Engineer: The target is an X8 domain-containing protein from Pentapetalae, possibly just one domain of it, and the binder is a nanobody.

Target: MAKSTGSLVFLSIFTLLLSCNLGGHLKFANGMLDQESWCVAKPSTIDVALNDNIQYGCIALGDCKMIQPGGSCFYPNTLLNHASVVMNQYYAANGRNTWNCFFSGSGLFVVSDPSYANCTYA

Starting binder: EVQLVESGGGVVQPGGSLRLSCAASGFTYRIPFMYWYRQAAGIERELIARILGEDDLYYVDSVKGRFTISRDNSENTMYLQMNSLRAEDTGLYYCAALQYNIETGEITKYWGQGTLVTVSS

Modelled complex:
Amino acid sequence: MAKSTGSLVFLSIFTLLLSCNLGGHLKFANGMLDQESWCVAKPSTIDVALNDNIQYGCIALGDCKMIQPGGSCFYPNTLLNHASVVMNQYYAANGRNTWNCFFSGSGLFVVSDPSYANCTYA
Amino acid sequence: EVQLVESGGGVVQPGGSLRLSCAASGFTYRIPFMYWYRQAAGIERELIARILGEDDLYYVDSVKGRFTISRDNSENTMYLQMNSLRAEDTGLYYCAALQYNIETGEITKYWGQGTLVTVSS
């Protein structure tokens, strides 16, 4: 990062905008707020892709009791809900790296805790 | 019921090529975890290639650069392109798939019947 008067201000703004364009939550270079983020499915994701994400995440994790019948995240019983819970569990378990939320372009970073009722996102 | 059917095996000379297919049927959605295994005579079945989802690929060192795994999502078919074949590539080639059952929490591994590849001069 360049360090000079007016040029630094413009370069910092460009760096900030580029960070936003990298498919993740907003982060500042050096001194960035280390903000927790979650990974959920984009609302427009089709059922085939949602099922892929559930299959991929649950097999990789080895366990998805939270979205099984009787689990704290089972309701609402929709692919969108189940996929979002699983995608985030996978994301959190693998270090919250940007590539762990890609899911073939269906992953969406959110910065507000998506937990609800007794369903707590990791 | 999920079924995996391999095809494309045969006899080929060293340096030759073959393309194996694994057709999957009996499911509502595609199976994202698919594998190729090879079994030579007197040896345990070994993983040689894997495709997870669209682009998470793995190859064992002995086949890297010679074999290419791919899939056709519209046909739910996985392929293994085998180039520069060697005598040690001779064996039964199996495709396999993993499926998670959300109702029971079980992960089930499905196997095909195998297709024979013979590399001989």
């Amino acid at each position: 990062m360049a360090k000079s008067t007016g040029s630094l201000v413009f370069l910092s703004i460009f760096t900030l905008l580029l960070s936003c364009n990298l498919g993740g939550h907003l982060k500042f270079a050096n001194g960035m707020l280390d903000q927790e983020s979650w990974c959920v499915a984009k609302p427009s994701t089709i059922d085939v892709a949602l099922n892929d994400n559930i299959q991929y995440g649950c097999i990789a994790l080895g366990d998805c009791k939270m979205i099984q019948p009787g689990g704290s995240c089972f309701y609402p019983n929709t692919l969108l809900n189940h996929a979002s819970v699983v995608m985030n569990q996978y994301y959190a378990a693998n270090g919250r790296n940007t590539w762990n939320c890609f899911f073939s372009g269906s992953g969406l970073f959110v910065v507000s805790d998506p937990s609800y009722a007794n369903c707590t996102y990791a | 019921e999920v079924q995996l059917v391999e095809s494309g095996g045969g006899v080929v000379q060293p340096g030759g090529s073959l393309r194996l297919s694994c057709a999957a049927s009996g499911f509502t959605y595609r199976i994202p975890f698919m594998y190729w295994y090879r079994q030579a005579a007197g040896i345990e079945r070994e993983l040689i290639a894997r495709i997870l989802g669209e682009d998470d690929l793995y190859y064992v060192d002995s086949v890297k650069g010679r074999f290419t795994i791919s899939r056709d999502n519209s046909e739910n078919t996985m392929y293994l392109q085998m180039n520069s074949l060697r005598a040690e590539d001779t064996g039964l080639y199996y495709c396999a798939a993993l499926q998670y059952n959300i109702e029971t929490g079980e992960i089930t591994k499905y196997w095909g019947q195998g297709t024979l590849v013979t590399v001989s001069s």

Where is the site?

Analyst: On a mostly helical surface spanning target Val48 to Ile67, plus nearby residues. All structures and binding effects here are computed, not measured, and may be mistaken. Each round edits the incumbent, the best binder so far.

Engineer: First comes F33R/T104L. In the binding loops, CDR1 Phe33 rests on target Tyr56 and Ile59, and CDR3 Thr104 grazes target Gln68. True or false: predicted binding is looser than the incumbent's.

Analyst: True, far looser, and no reliable pose emerges. Arginine probably suits that hydrophobic patch poorly, though the edits aren't separated.

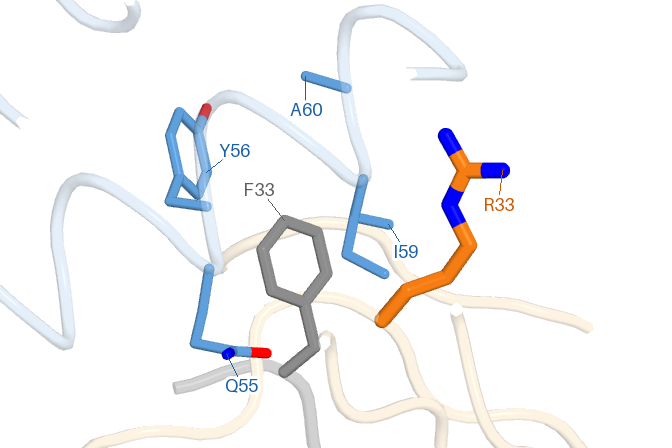
F33R beside target Tyr56 and Ile59, with the old side chain gray, the new orange and target residues blue. Here and below, any dashes link polar atoms that lie close in one sampled model; the discussion ignores those that don't recur across predictions.

Engineer: CDR1 Arg30 forms a salt bridge with target Asp52. CDR3 Tyr100 covers target Cys58, Ile59 and Cys64 and hydrogen-bonds to Gln68. Could R30Y/Y100H weaken the interaction?

Analyst: Yes, it is predicted to weaken greatly, leaving the binder's placement uncertain. Losing both a charge pair and a large ring may explain it.

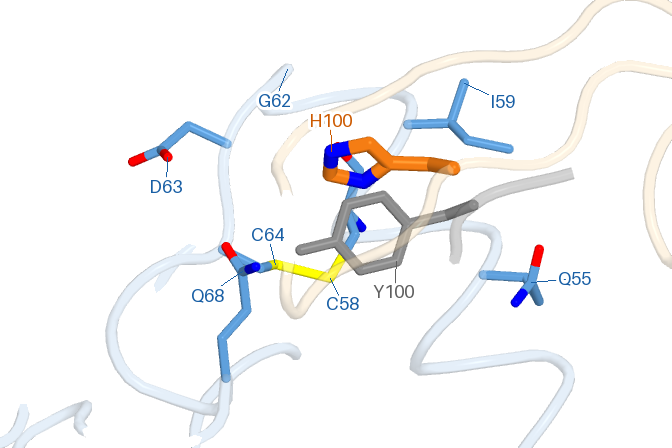
Y100H, overlaid on the earlier pose, near target Cys58, Ile59 and Cys64.

Engineer: R30H/I107L replaces that arginine and CDR3 Ile107, which touches target Ile59 and Gly62. Is predicted binding enhanced?

Analyst: No, diminished. His30 meets target Val48 and hydrogen-bonds to Asp52, probably a poor substitute for the salt bridge, while Leu107 scarcely reaches target Ile59.

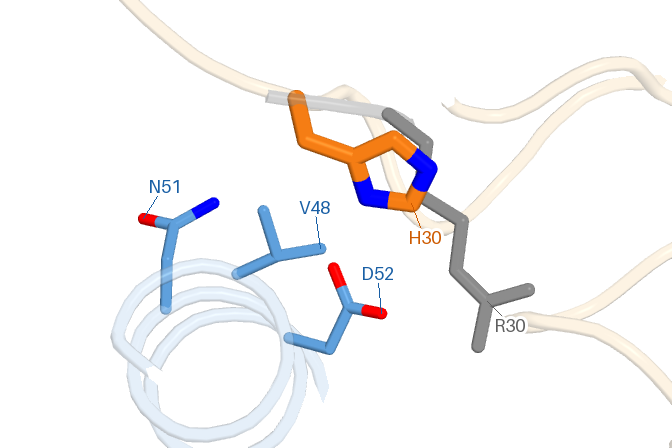
R30H with target Val48, Asn51 and Asp52.

Engineer: Y29K/R30N changes CDR1 Tyr29, which leans on target Asn51, and the salt-bridging arginine. Upgrade or downgrade?

Analyst: A large predicted downgrade, with no dependable pose. The likely cost is giving up aromatic packing and charge pairing together.

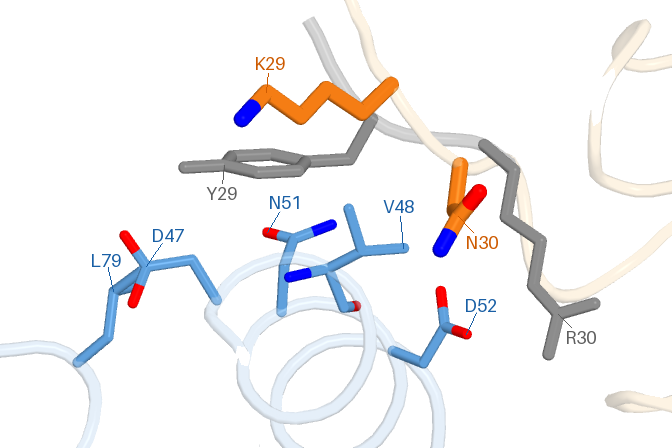
Y29K/R30N, overlaid on the earlier pose, near target Asn51 and Asp52.

Engineer: CDR1 Ile31 has no steady target contact, and CDR3 Leu98 touches target Ile59. True or false: I31P/L98A is expected to bind less tightly.

Analyst: True. Pro31 stays off the target and Ala98 still meets target Ile59. Alanine may bury less of it, but the contacts don't settle the cause.

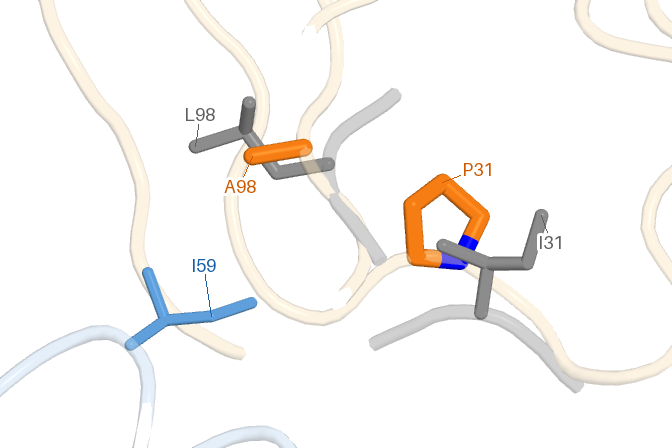
I31P/L98A with target Ile59.

Engineer: Y100F/E103Y removes the hydroxyl from Tyr100, which hydrogen-bonds to target Gln68, and replaces CDR3 Glu103, which brushes that same residue. Could this weaken the interaction?

Analyst: Unlikely; it is predicted to strengthen it, and this becomes the incumbent. Phe100 keeps the ring's contacts and packs against target Gln68, Tyr103 reaches target Pro69, and binder Pro32 gains target Asp52. Added nonpolar packing may help, from either edit.

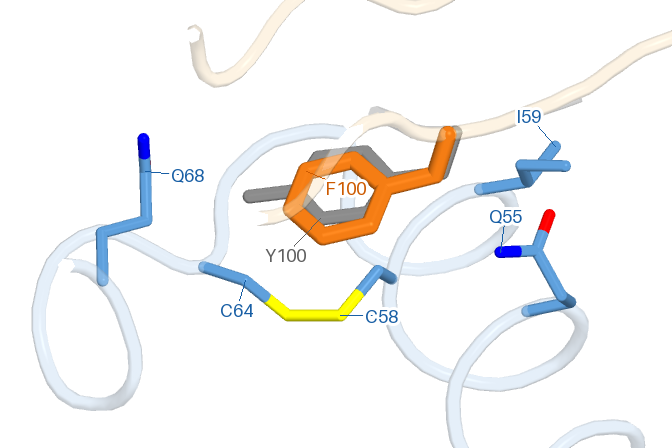
Y100F among target Cys58, Ile59, Cys64 and Gln68.

Engineer: Q99Y/F100H alters that ring and CDR3 Gln99, which skims target Gln55 and Ile59. Is modelled binding enhanced?

Analyst: No, sharply diminished, without a trustworthy pose. Both His100 variants fare badly, suggesting that a polar ring mismatches this nonpolar patch, though neither isolates it.

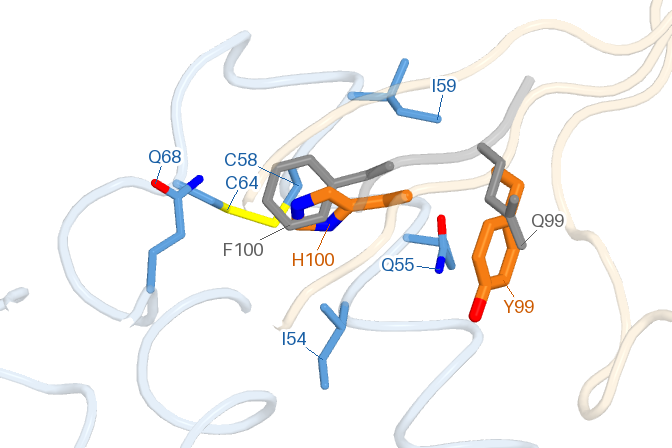
Q99Y/F100H near target Gln55, Cys58 and Ile59.

Engineer: Binder Tyr29 now touches target Val48, Asn51 and Leu79, and Arg30 still pairs with target Asp52. Is Y29R/R30D an upgrade or a downgrade?

Analyst: A steep predicted downgrade, with no clear placement. Asp30 plausibly repels target Asp52, and the tyrosine's packing goes too.

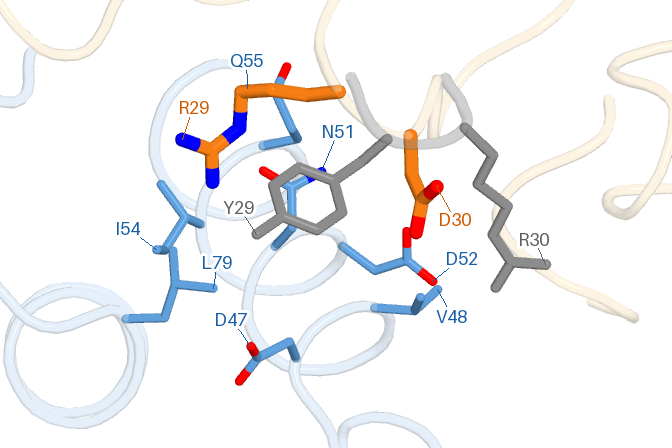
Y29R/R30D, overlaid on the earlier pose, near target Val48, Asn51 and Asp52.

Engineer: In F33L/N101L/G105Y/I107S, the outgoing Phe33 and Ile107 both contact target Ile59. CDR3 Asn101 has no steady partner, and Gly105 grazes target Gln68. True or false: computed binding loosens.

Analyst: True, greatly, and the pose is unresolved. Less hydrophobic cover for target Ile59 is one possibility, but four edits blur the cause.

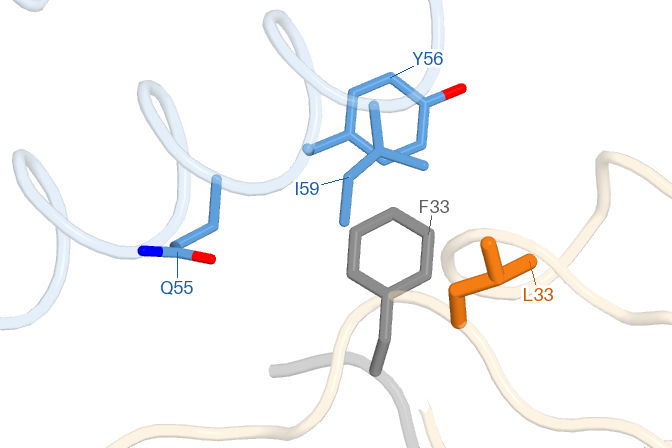
F33L beside target Gln55, Tyr56 and Ile59.

Engineer: Binder Leu98 touches target Ile59, and CDR3 Ile102 sits against target Ile67, Gln68 and His82. Could L98P/I102L weaken the interaction?

Analyst: Yes, that is the prediction. Pro98 retains target Ile59, while Leu102 keeps the backbone hydrogen bond to target Gln68 but loses His82. CDR1 contacts shift too. Proline may strain CDR3, though either edit could be responsible.

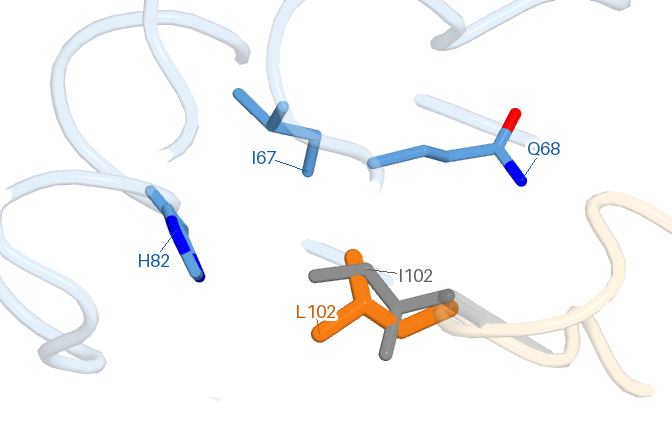
I102L with target Ile67, Gln68 and His82.

Engineer: F33Q/I107M replaces Phe33, on target Tyr56 and Ile59, and Ile107, also on Ile59. Is predicted binding enhanced?

Analyst: No, diminished. Met107 adds target Gly62 and binder Tyr103 adds target Phe74, but Gln33 loses target Tyr56. The missing aromatic contact probably outweighs those gains.

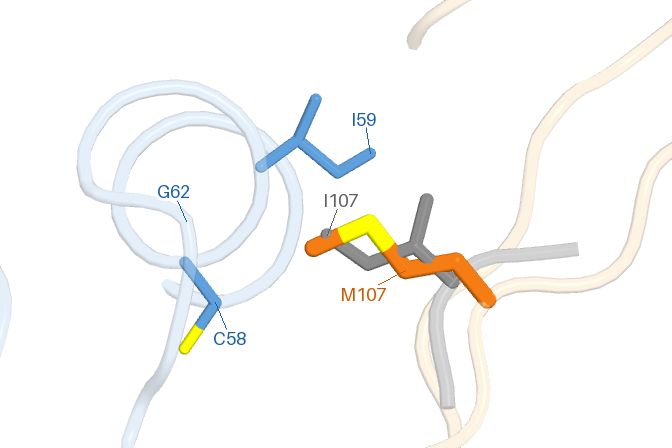
I107M near target Cys58, Ile59 and Gly62.

Engineer: Y29R/F100Y removes the ring on target Val48, Asn51 and Leu79, and restores tyrosine over target Cys58, Ile59 and Cys64. Upgrade or downgrade?

Analyst: A large computed downgrade. Arg29 keeps only target Asn51, and binder positions 100 and 102 stop packing against target Gln68. The starting design accommodates Tyr100, so Arg29 is suspect, but unproven.

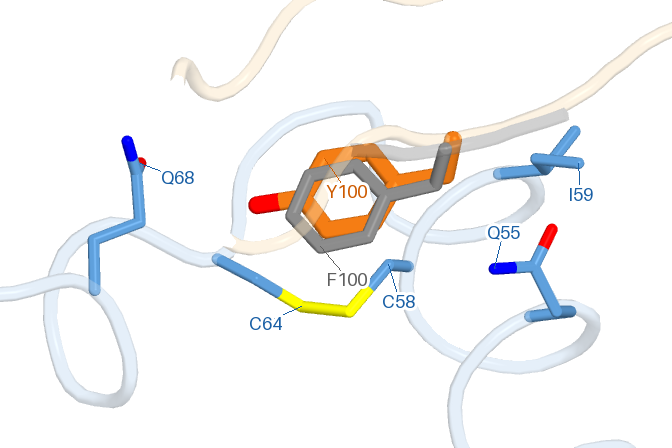
F100Y among target Cys58, Ile59, Cys64 and Gln68.

Engineer: CDR1 Pro32 touches target Asp52 and Gln55, Phe33 and Ile107 share target Ile59, and Thr104 skims target Gln68. True or false: P32N/F33W/T104Y/I107V is predicted to bind less tightly.

Analyst: True, by a wide margin, with no credible pose. Tryptophan may crowd the helix, or losing proline may loosen CDR1.

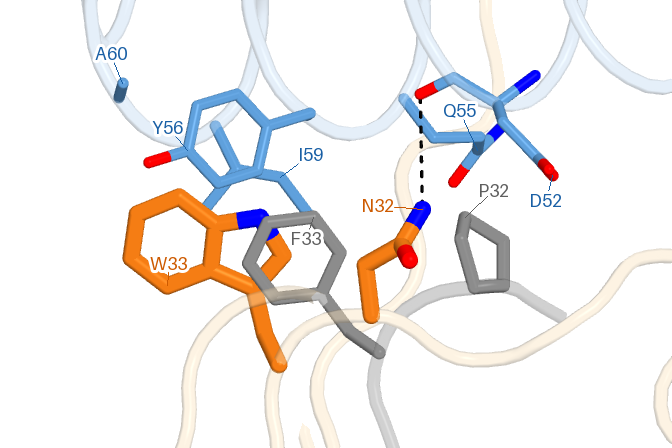
P32N/F33W near target Asp52, Gln55, Tyr56 and Ile59.

Engineer: In I31P/E54N/D55G/I102L, Ile31 and CDR2's Glu54 and Asp55 lack steady contacts, while Ile102 meets target Ile67, Gln68 and His82. Could this weaken the interaction?

Analyst: Unlikely; modelled binding strengthens, and all four edits carry forward. Asn54 packs against and hydrogen-bonds to target Tyr56, and binder Pro32 trades target Asp52 for Tyr56 and Ile59. Pro31 and Gly55 stay off the target, and Leu102 loses target His82. I31P and I102L also appear in losing variants, so the CDR2 edits are the likelier help.

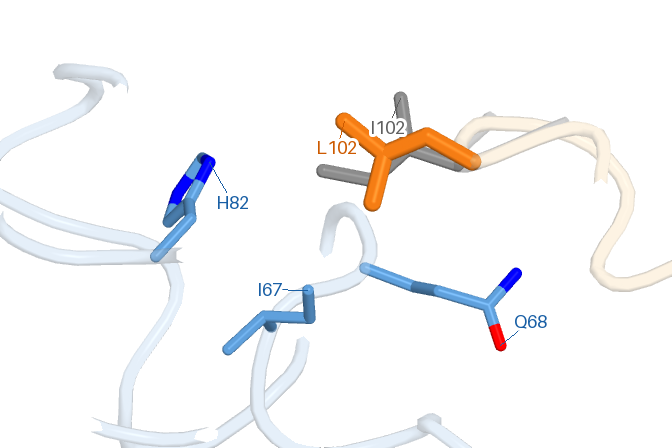
I102L beside target Ile67, Gln68 and His82.

Engineer: Binder Tyr29 now lies on target Asn51 and Gln55, and Phe33 on target Tyr56, Ile59 and Ala60. Does Y29L/F33L enhance predicted binding?

Analyst: No, it falls sharply. Leu29 loses target Gln55, Leu33 loses target Ala60, and binder Pro32 leaves target Tyr56 and Ile59. Leucine is hydrophobic but seems to lack the rings' reach.

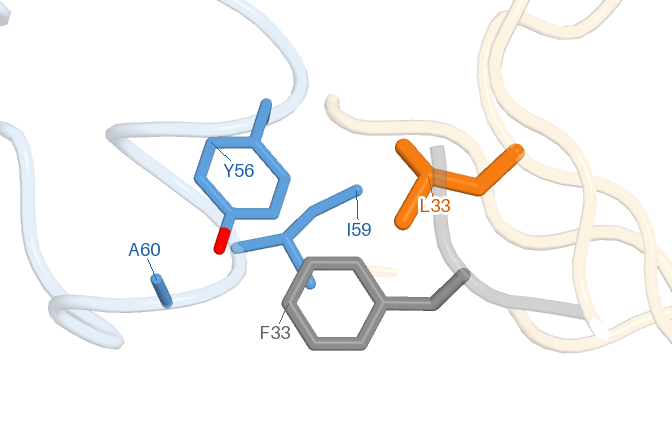
F33L with target Tyr56, Ile59 and Ala60.

Engineer: F33L/L98A shrinks two side chains on target Ile59 while keeping binder Tyr29. Upgrade or downgrade?

Analyst: A predicted downgrade. Both still touch Ile59, but Leu33 and Pro32 lose the same contacts as before. Binder Asn54 gains target Ser104 yet loses its hydrogen bond. Smaller side chains probably fit the helix less snugly.

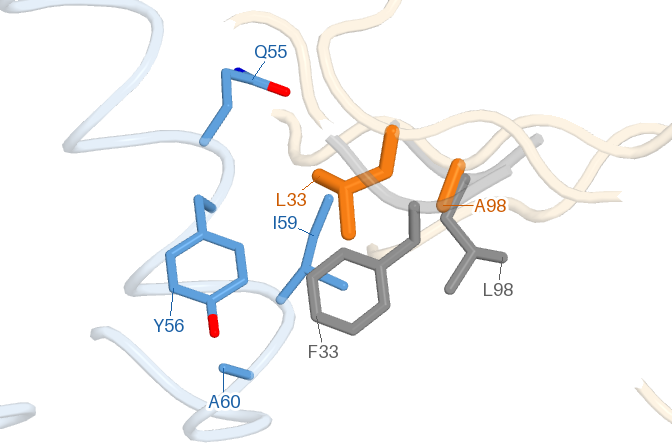
F33L/L98A near target Tyr56, Ile59 and Ala60.

Engineer: CDR1 Thr28 has no steady contact, and binder Tyr103 rests on target Pro69. True or false: T28K/Y103N is expected to bind less tightly.

Analyst: False; predicted binding tightens, making this the incumbent. Lys28 has no steady partner, Asn103 only brushes target Gln68, and binder Leu102 shifts its packing from target Ile67 and Gln68 to Ile54. These contacts don't clearly explain the gain.

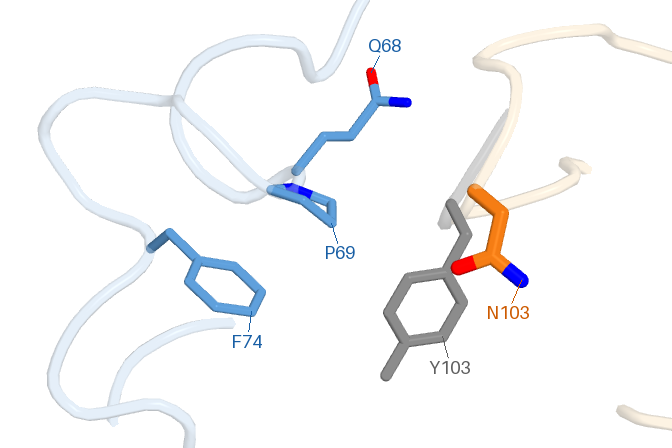
Y103N near target Gln68, Pro69 and Phe74.

Engineer: L57T/N103Y changes CDR2 Leu57, which lacks steady contact, and that lightly touching Asn103. Could it weaken the interaction?

Analyst: Yes, weakening is predicted. Tyr103 regains target Pro69, but binder Leu102 returns to its earlier packing and Asn54 loses target Tyr56. That loss may be the cost, through either edit.

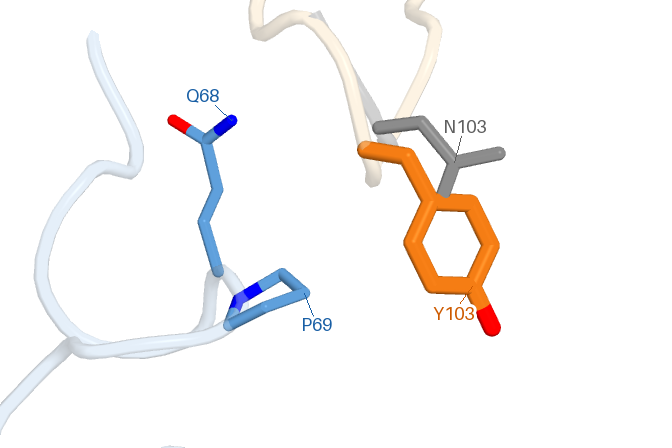
N103Y beside target Gln68 and Pro69.

Engineer: Which design is best overall?

Analyst: The one carrying T28K/I31P/E54N/D55G/Y100F/I102L/E103N. It is predicted to bind far better than the start, with a confidently modelled interface.

Final binder: EVQLVESGGGVVQPGGSLRLSCAASGFKYRPPFMYWYRQAAGIERELIARILGNGDLYYVDSVKGRFTISRDNSENTMYLQMNSLRAEDTGLYYCAALQFNLNTGEITKYWGQGTLVTVSS

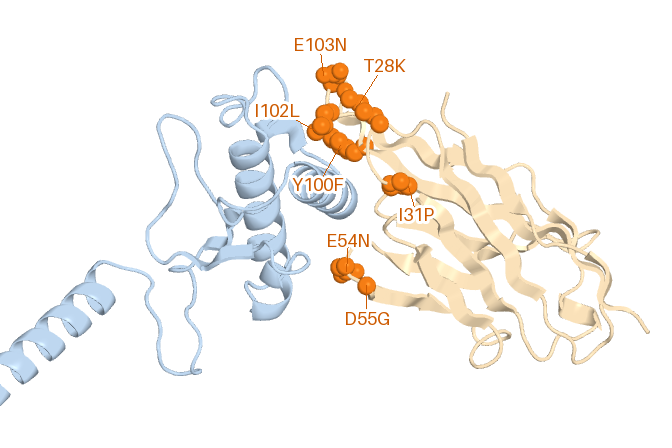
The final complex, with the target pale blue, the binder pale orange and side chains that differ from the start as orange spheres.

Engineer: What does this target want from a binder?

Analyst: The predictions favor hydrophobic cover around target Ile59, supplied by binder Pro32, Phe33, Leu98, Phe100 and Ile107. Around that core, they favor an aromatic Tyr29 on target Asn51 and Gln55, a positive Arg30 opposite target Asp52, and a neutral, hydrogen-bonding Asn54 at target Tyr56. The backbones of binder positions 100 and 102 hydrogen-bond to target Gln55 and Gln68, respectively.

They disfavor variants that replace the binder's rings at 29 or 33, give up Arg30, shrink Leu98 or put histidine at 100. An extra contact, such as Tyr103 on target Pro69, doesn't guarantee a gain. Every round combines edits, so each single-position preference remains an inference.